The target is a VHS domain-containing protein from Gammaproteobacteria.

Target sequence: MNYPHFIAIDPSSHEETSHPIAIAWSMSDGQIKTTLIQPEDDWEDWDYALEDLHGINQDTLYQRGETCWSVLREMENDLEESYLRSDDFEQVERLLGLIYEACGKELSLETGSYREEISDQALLKETQEQLYNTHLTCDDRVLLMLKAWAEANA

Starting minibinder sequence: GFEEFVRRMSAEVHSSVLAKVAAEGQRPADYPEGERLFRRMILLNPSRLLVLDAVVRDGELVVEVTVKELN

This is the structural model for those sequences.
């Protein structure tokens, strides 16, 4: 099966000043990769209430996060096209922009809604409810979107 | 078959994670016991998920494999 590429990014907060803390993307063979992102020096935004939900403190990002450069290299090597589908494509575009900017590069990827890939309205409704009503990390959000597509195309 | 696919994917994850850890100047033993350093998931079909977790066990990197049934 030749899957579309899905993406999700977890922010440091729900504010416009947020930066990415984790990213997940899916590959055409159904693989899902995820990693924490090491913050840039000027990325200072942090929501401690949101931290209580995802369980990742800021020190963990500095200790275990991948650099923006490493993230982009791996993701671009995995992508067979420059179009990604997301649960919040406008936020993903902004956060990807920060990752590209950190690498001194212009954003070369386009994002759109995962909903465009799924014509089954019952599956769309169920998927949207799970994404909205459940506190999911970015890898689990990518999984939900990928699974919905796989069910619609089974 | 499936067992061969799982072994190949596990070896790929293991090698990739070891290389990343070494590139940071570290070793698996430098991480807490039980620490999950990496996760890769593979949607095998709409109802079945393969999860490969690279975790630290006794100071070494081990890839633990789980097959999950999805609703």

All structures and binding changes here come from a computational model that predicts and judges interfaces; none is measured.

What happens when the binder's loop residue E33 is shortened by the replacement E33D? The change is predicted to be harmless, with no gain either. Neither glutamate nor aspartate keeps a steady contact with the target, so there seems to be little at stake. The starting design remains the parent sequence, the best so far, from which each mutant is made.

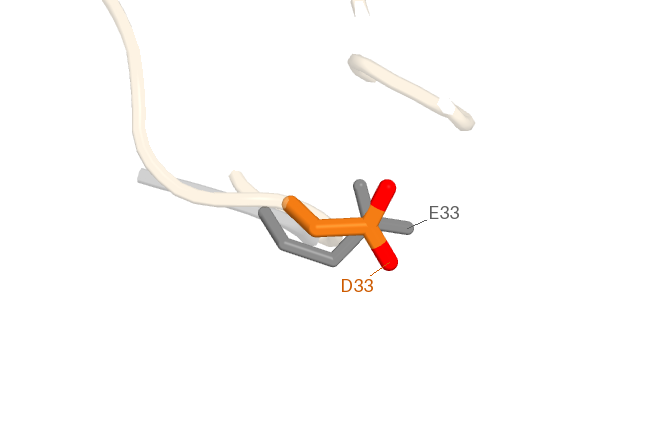
E33D has no target residue near enough to draw; in the close-ups, the old side chain is gray, the new one orange and target residues blue. Each close-up shows one of several predicted models, with close polar atoms joined by dashes; a bond that most other predictions lack is treated as absent in the text.

How does the binder's first strand take a charge, as in L43K? Predicted affinity decreases sharply. L43 rests against the target's Y3, L146 and K147 and forms a backbone hydrogen bond with its G30, whereas the mutant cannot be placed on the target with confidence. A charged tip is probably costly in this largely nonpolar setting, and leucine stays.

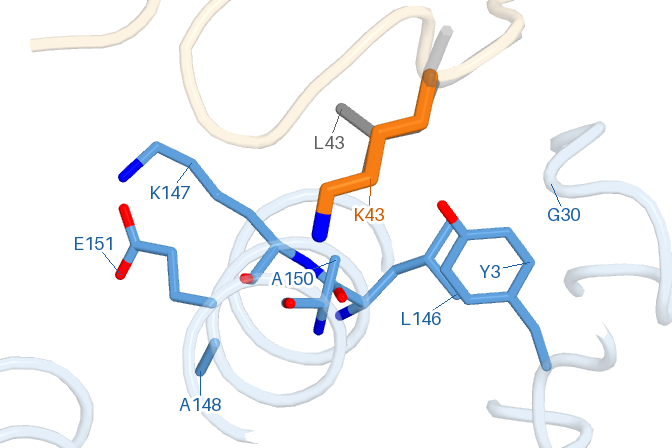
L43K, laid onto the parent's pose, with target residues including Y3, G30, L146 and K147.

What if K20Q removes a charge from the binder's first helix? This is expected to hurt. K20 forms a salt bridge with the target's E74, while glutamine makes a hydrogen bond to the target's E66 instead. The neutral bond apparently does not repay the lost attraction between opposite charges, so the parent sequence keeps lysine.

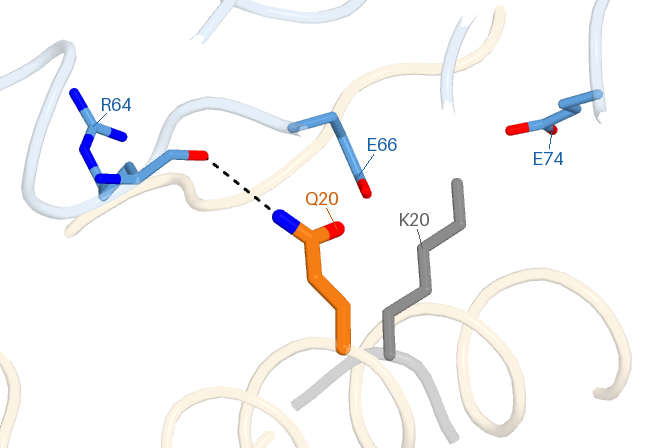
K20Q with target residues R64, E66 and E74.

Suppose E35W puts an aromatic ring in a binder loop: what follows? The predicted effect is strongly negative. E35 lies against the target's R64 and forms a salt bridge with it, but the mutant yields no reliable bound arrangement. Tryptophan can stack on arginine in other settings; here the lost charge, the added bulk or both may be the trouble. E35 is retained.

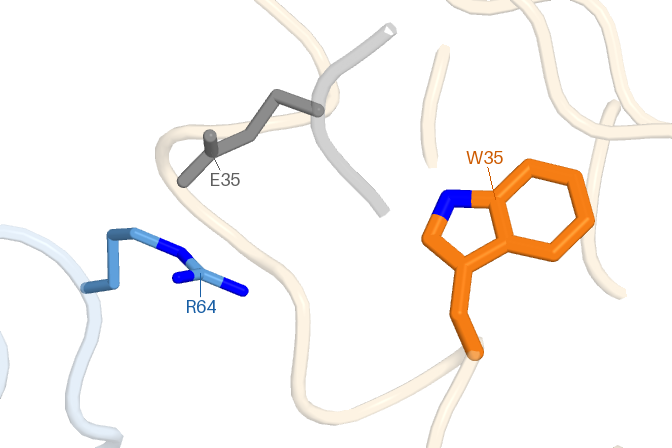
E35W, overlaid on the parent's pose, beside target residue R64.

How does a small, uncharged residue fare at binder position 43, with L43T? It is computed to be highly unfavorable and is set aside. Leucine's packing against the target's Y3, L146 and K147 again gives way to an uncertain placement. Threonine is generally comfortable in strands, so this result and L43K together suggest a need for a sizeable hydrophobic side chain.

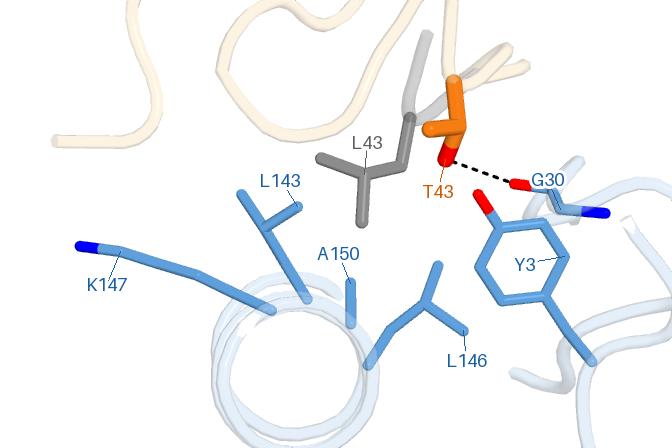
L43T among target residues Y3, G30, L143, L146, K147 and A150.

What does R40N do on the same binder strand? It is predicted to be harmful. R40 hydrogen-bonds to the target's Q31 but sits near the target's like-charged K33. Asparagine keeps a bond to Q31 and removes the repulsion, and the binder's F38 now settles against K33. These contacts do not explain the decline, and the mutant is dropped.

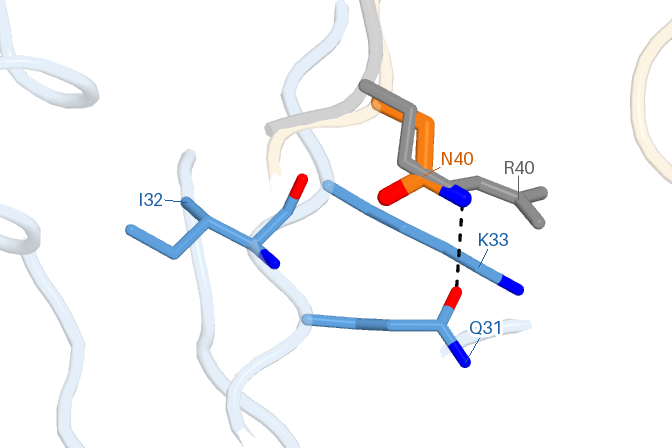
R40N with target residues Q31, I32 and K33.

And next door in the binder, what comes of M41K? Predicted affinity decreases. M41 pairs its backbone with the target's I32 and packs against I32 and D139. Lysine preserves the I32 contacts and forms salt bridges with the target's D139 and D140, but the binder's K20 loses its bridge to target E74, and its E35 no longer packs against target R64. The new charge pairs may not cover those losses and the cost of taking lysine out of water. Methionine stays.

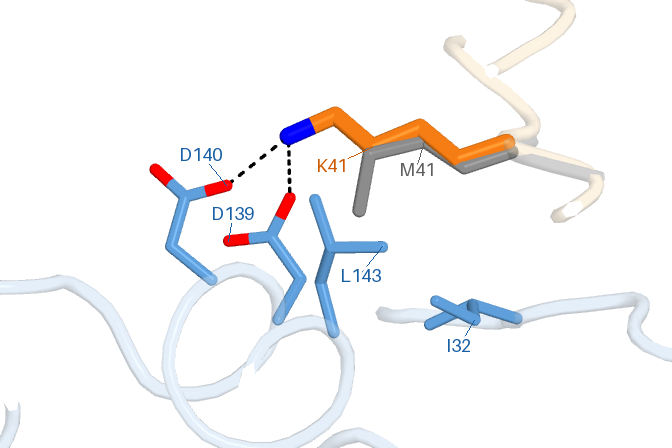
M41K with target residues I32, D139, D140 and L143.

Back on the binder's helix, where does K20N lead? The predicted effect is negative, so K20 remains. Like glutamine, asparagine trades the salt bridge with the target's E74 for a hydrogen bond to its E66. Amides of different lengths give the same answer, which points to the value of a positive charge beside these acidic residues.

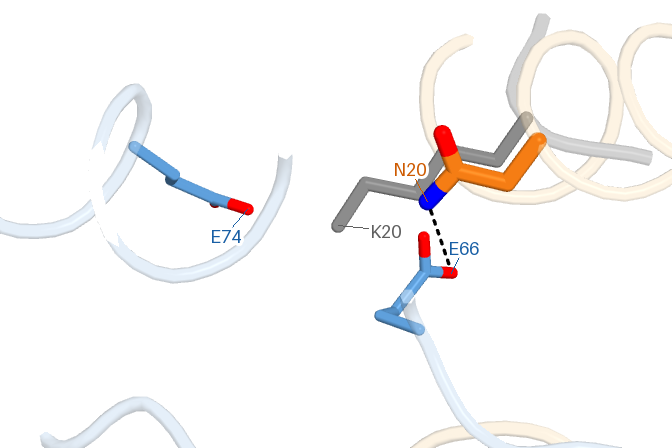
K20N alongside target residues E66 and E74.

What about exchanging one hydrophobic binder residue for another, with M41L? This is computed to be unfavorable and is not kept. Leucine maintains the backbone bond and packing with the target's I32 but lacks methionine's contact with the target's D139. A branched, shorter side chain probably cannot follow the surface as flexible methionine does.

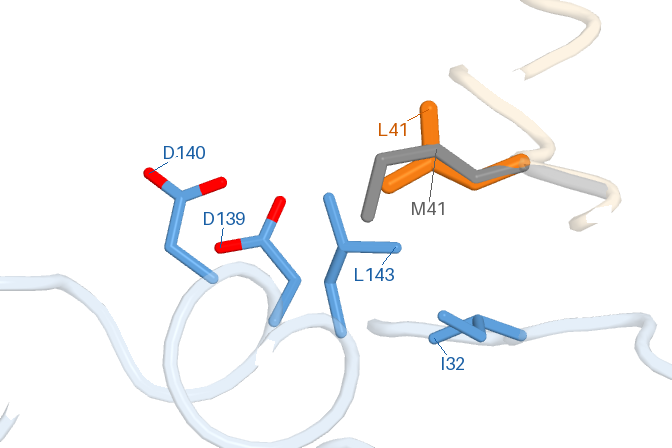
M41L near target residues I32, D139, D140 and L143.

How does leucine do one position earlier in the binder, as R40L? Predicted affinity increases. Arginine's hydrogen bond to the target's Q31 becomes a packing contact, and its positive charge no longer sits beside the target's K33. Since asparagine also removes that charge yet fares worse than arginine, nonpolar packing is likely an important part of the gain. R40L joins the parent sequence.

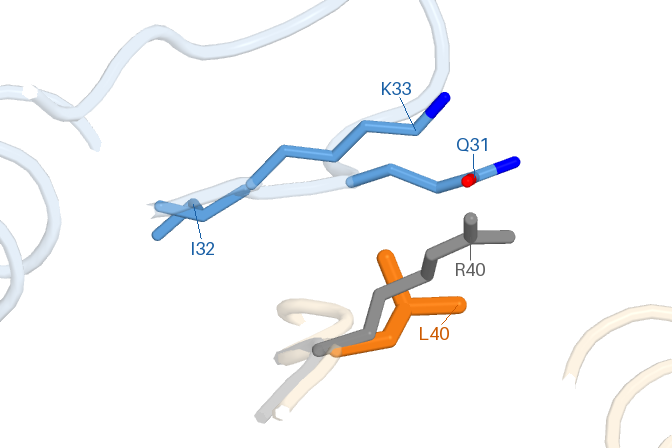
R40L beside target residues Q31, I32 and K33.

What is the effect of F38N, which swaps a ring on this binder strand for a small amide? It is predicted to be helpful. Phenylalanine only grazes the target's K33, and asparagine only brushes its T34, so the contacts offer no clear reason. The parent sequence now carries both F38N and R40L.

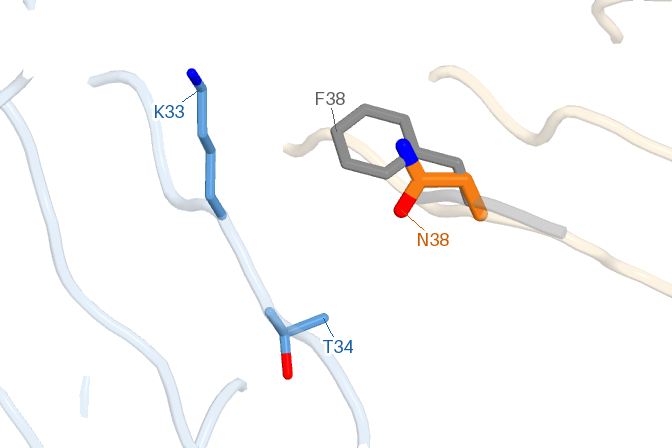
F38N with target residues K33 and T34.

What if binder position 40 turns acidic, through L40D? This is expected to hurt badly. Leucine's packing against the target's Q31 disappears, leaving aspartate in only glancing contact with Q31, I32 and K33. No salt bridge forms with K33: an opposite charge nearby does not guarantee a pairing. The result fits a preference for nonpolar packing, and L40 stays.

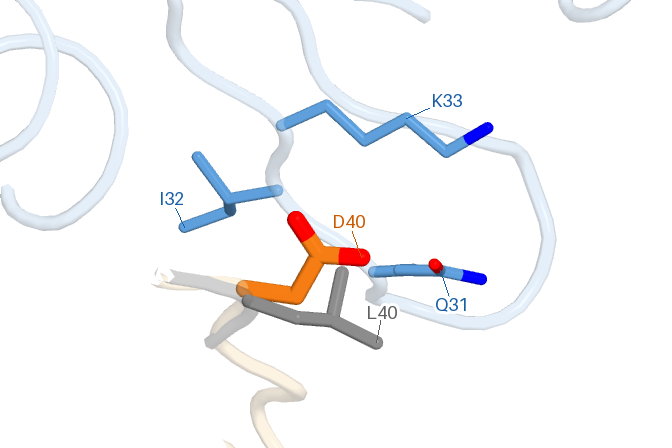
L40D next to target residues Q31, I32 and K33.

How does binder position 41 respond to a ring, with M41H? Predicted affinity decreases steeply. In the current parent sequence, M41 lies against the target's I32, D139 and L143. Histidine holds on to only the packing and backbone bond with I32. A rigid, polar ring seems a poor substitute for a long, pliable, nonpolar chain, and methionine is kept.

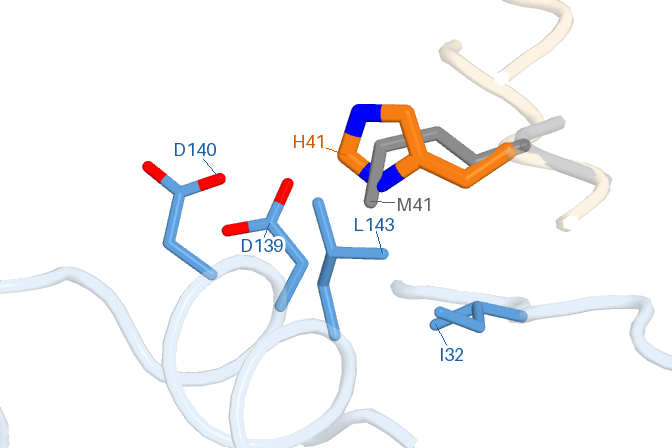
M41H among target residues I32, D139, D140 and L143.

What comes of trimming one carbon from the binder with I42V? The predicted effect is about neutral. Isoleucine and valine both rest on the target's Q31, and both have the branched shape that suits a strand, so the extra carbon appears dispensable. With nothing gained, the parent sequence retains I42.

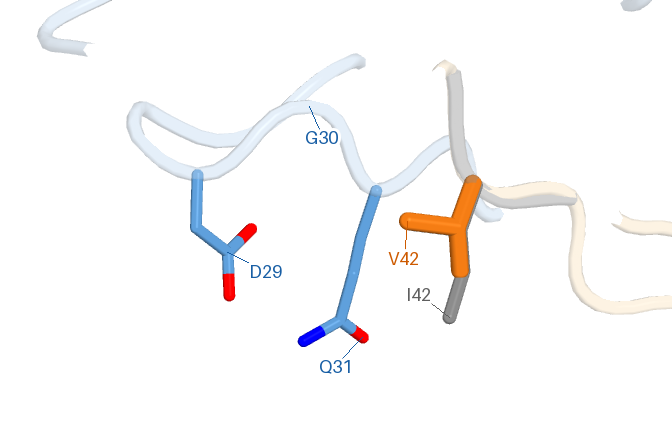
I42V with target residues D29, G30 and Q31.

And if binder position 43 grows larger, as in L43F? Predicted affinity is essentially unchanged. In this parent, leucine packs against the target's L146 and K147. Phenylalanine also reaches its Y3, G30, L143 and A150 while preserving the backbone bond to G30, and the binder's L70 gains contact with target L143. The site apparently accepts another large hydrophobe, but wider contact need not mean a better design. L43 remains.

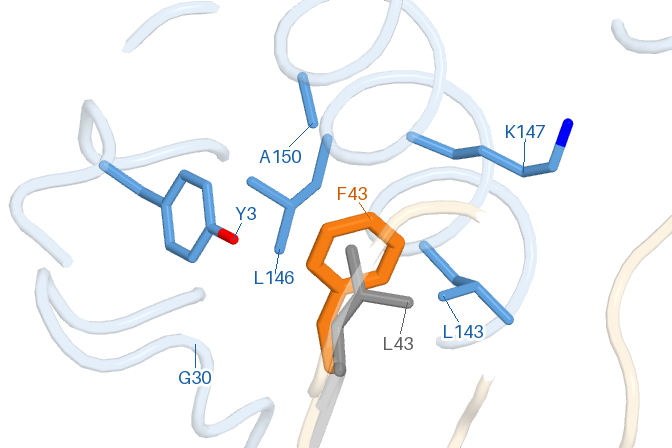
L43F with target residues Y3, G30, L143, L146, K147 and A150.

What does a charge reversal on the binder's helix, E24R, bring? It is computed to be favorable. E24 sits close to the target's like-charged E66, whereas arginine forms a salt bridge with E66, hydrogen-bonds to the backbone of target Q63 and lies along target R64. The binder's Y31 also comes to rest on R64, although its K20 gives up a bridge to E66 present in the parent. Turning repulsion into attraction plausibly outweighs that loss. E24R is carried forward with F38N and R40L.

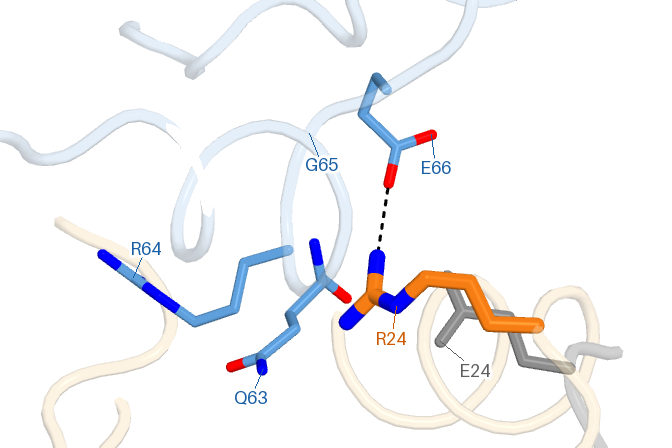
E24R with target residues Q63, R64, G65 and E66.

How does the binder's second strand take a polar residue, with L49Q? The replacement is predicted to be harmless, though no improvement. Glutamine leans on the target's L143 as leucine does, presumably through its methylene groups. Elsewhere, binder L70 picks up contact with L143, while binder L43 loses contact with target K147. The parent sequence is unchanged.

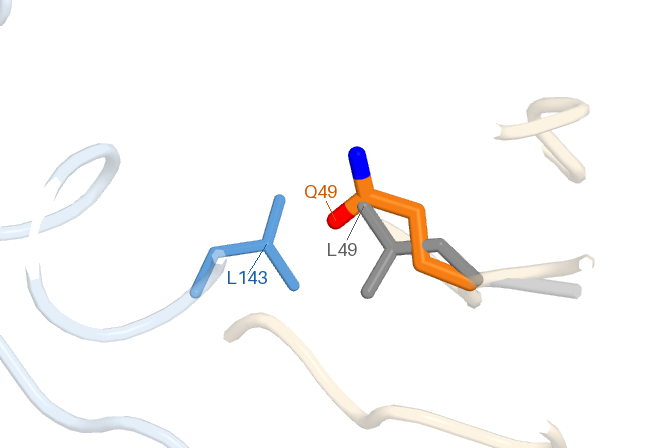
L49Q beside target residue L143.

What about arginine at the same binder position, L49R? The predicted effect is severely negative. Where leucine meets the target's L143, the mutant has no trustworthy placement to inspect. Because glutamine is tolerated, polarity alone is an unlikely cause; arginine's size, or its charge near the target's K147, is more plausible. L49 stays.

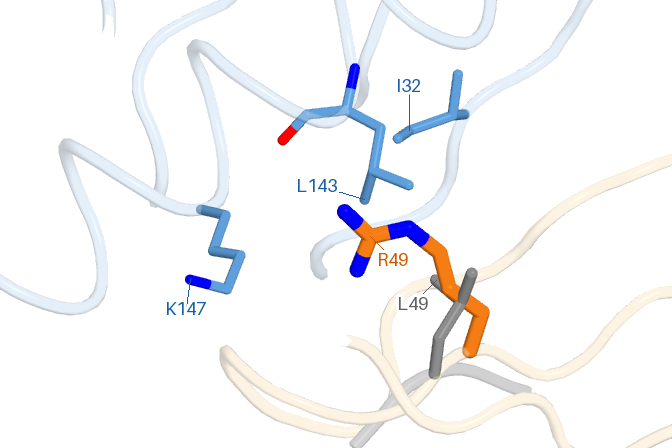
L49R, set onto the parent's pose, with target residues I32, L143 and K147.

What happens when binder position 40 takes an unbranched chain, with L40M? Predicted affinity holds about level. Methionine packs against the target's Q31 just as leucine does, suggesting that nonpolar character matters more here than exact shape. The parent sequence keeps leucine.

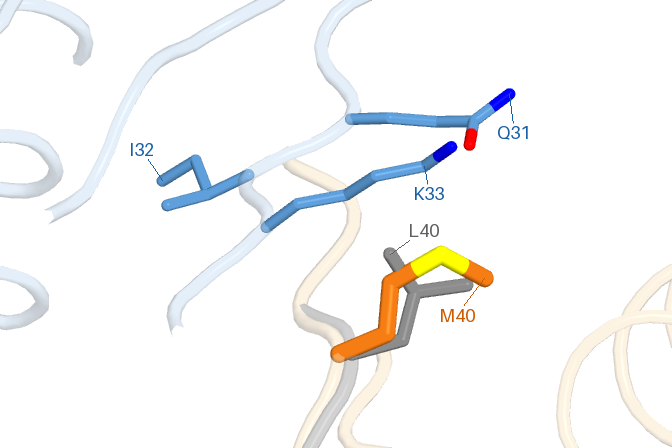
L40M with target residues Q31, I32 and K33.

The best design overall combines E24R, F38N and R40L, and is predicted to bind far better than the start.

Its sequence is: GFEEFVRRMSAEVHSSVLAKVAARGQRPADYPEGERLNRLMILLNPSRLLVLDAVVRDGELVVEVTVKELN

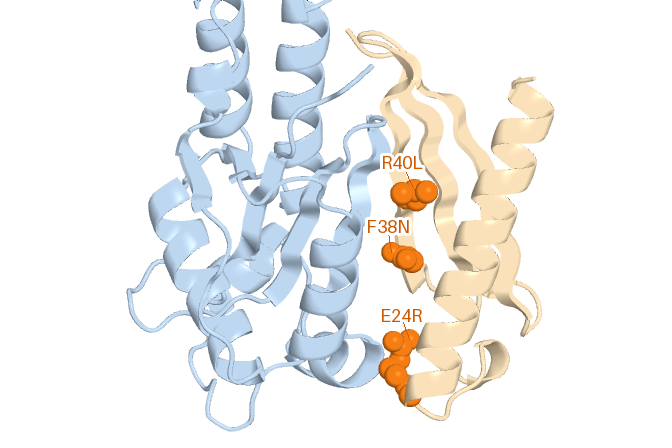
The whole final complex, with the target pale blue, the binder pale orange and the side chains changed by E24R, F38N and R40L as orange spheres.

So what does this target want from a binder? The predictions favor a strand whose M41 and L43 pair through their backbones with the target's I32 and G30. Binder position 41 does best with methionine, which reaches the target's I32, D139 and L143, while position 43 calls for a large hydrophobe, leucine or phenylalanine, against the target helix bearing L146 and K147. Over the target's Q31, leucine or methionine suits binder position 40, and isoleucine or valine suits 42. Asparagine is preferred to phenylalanine at 38, for unclear reasons, and 49 accepts leucine or glutamine. The binder's P46, L70 and N71 also meet that target helix, though no mutant tests them.

Beside this core, the predictions favor matched charges: the binder's K20 and R24 facing the target's E74 and E66, and the binder's E35 paired with the target's R64, which binder residues Y31 and R36 also contact. They disfavor neutral amides at binder position 20, glutamate at 24, tryptophan at 35, asparagine or a charge at 40, lysine, leucine or histidine at 41, lysine or threonine at 43, and arginine at 49.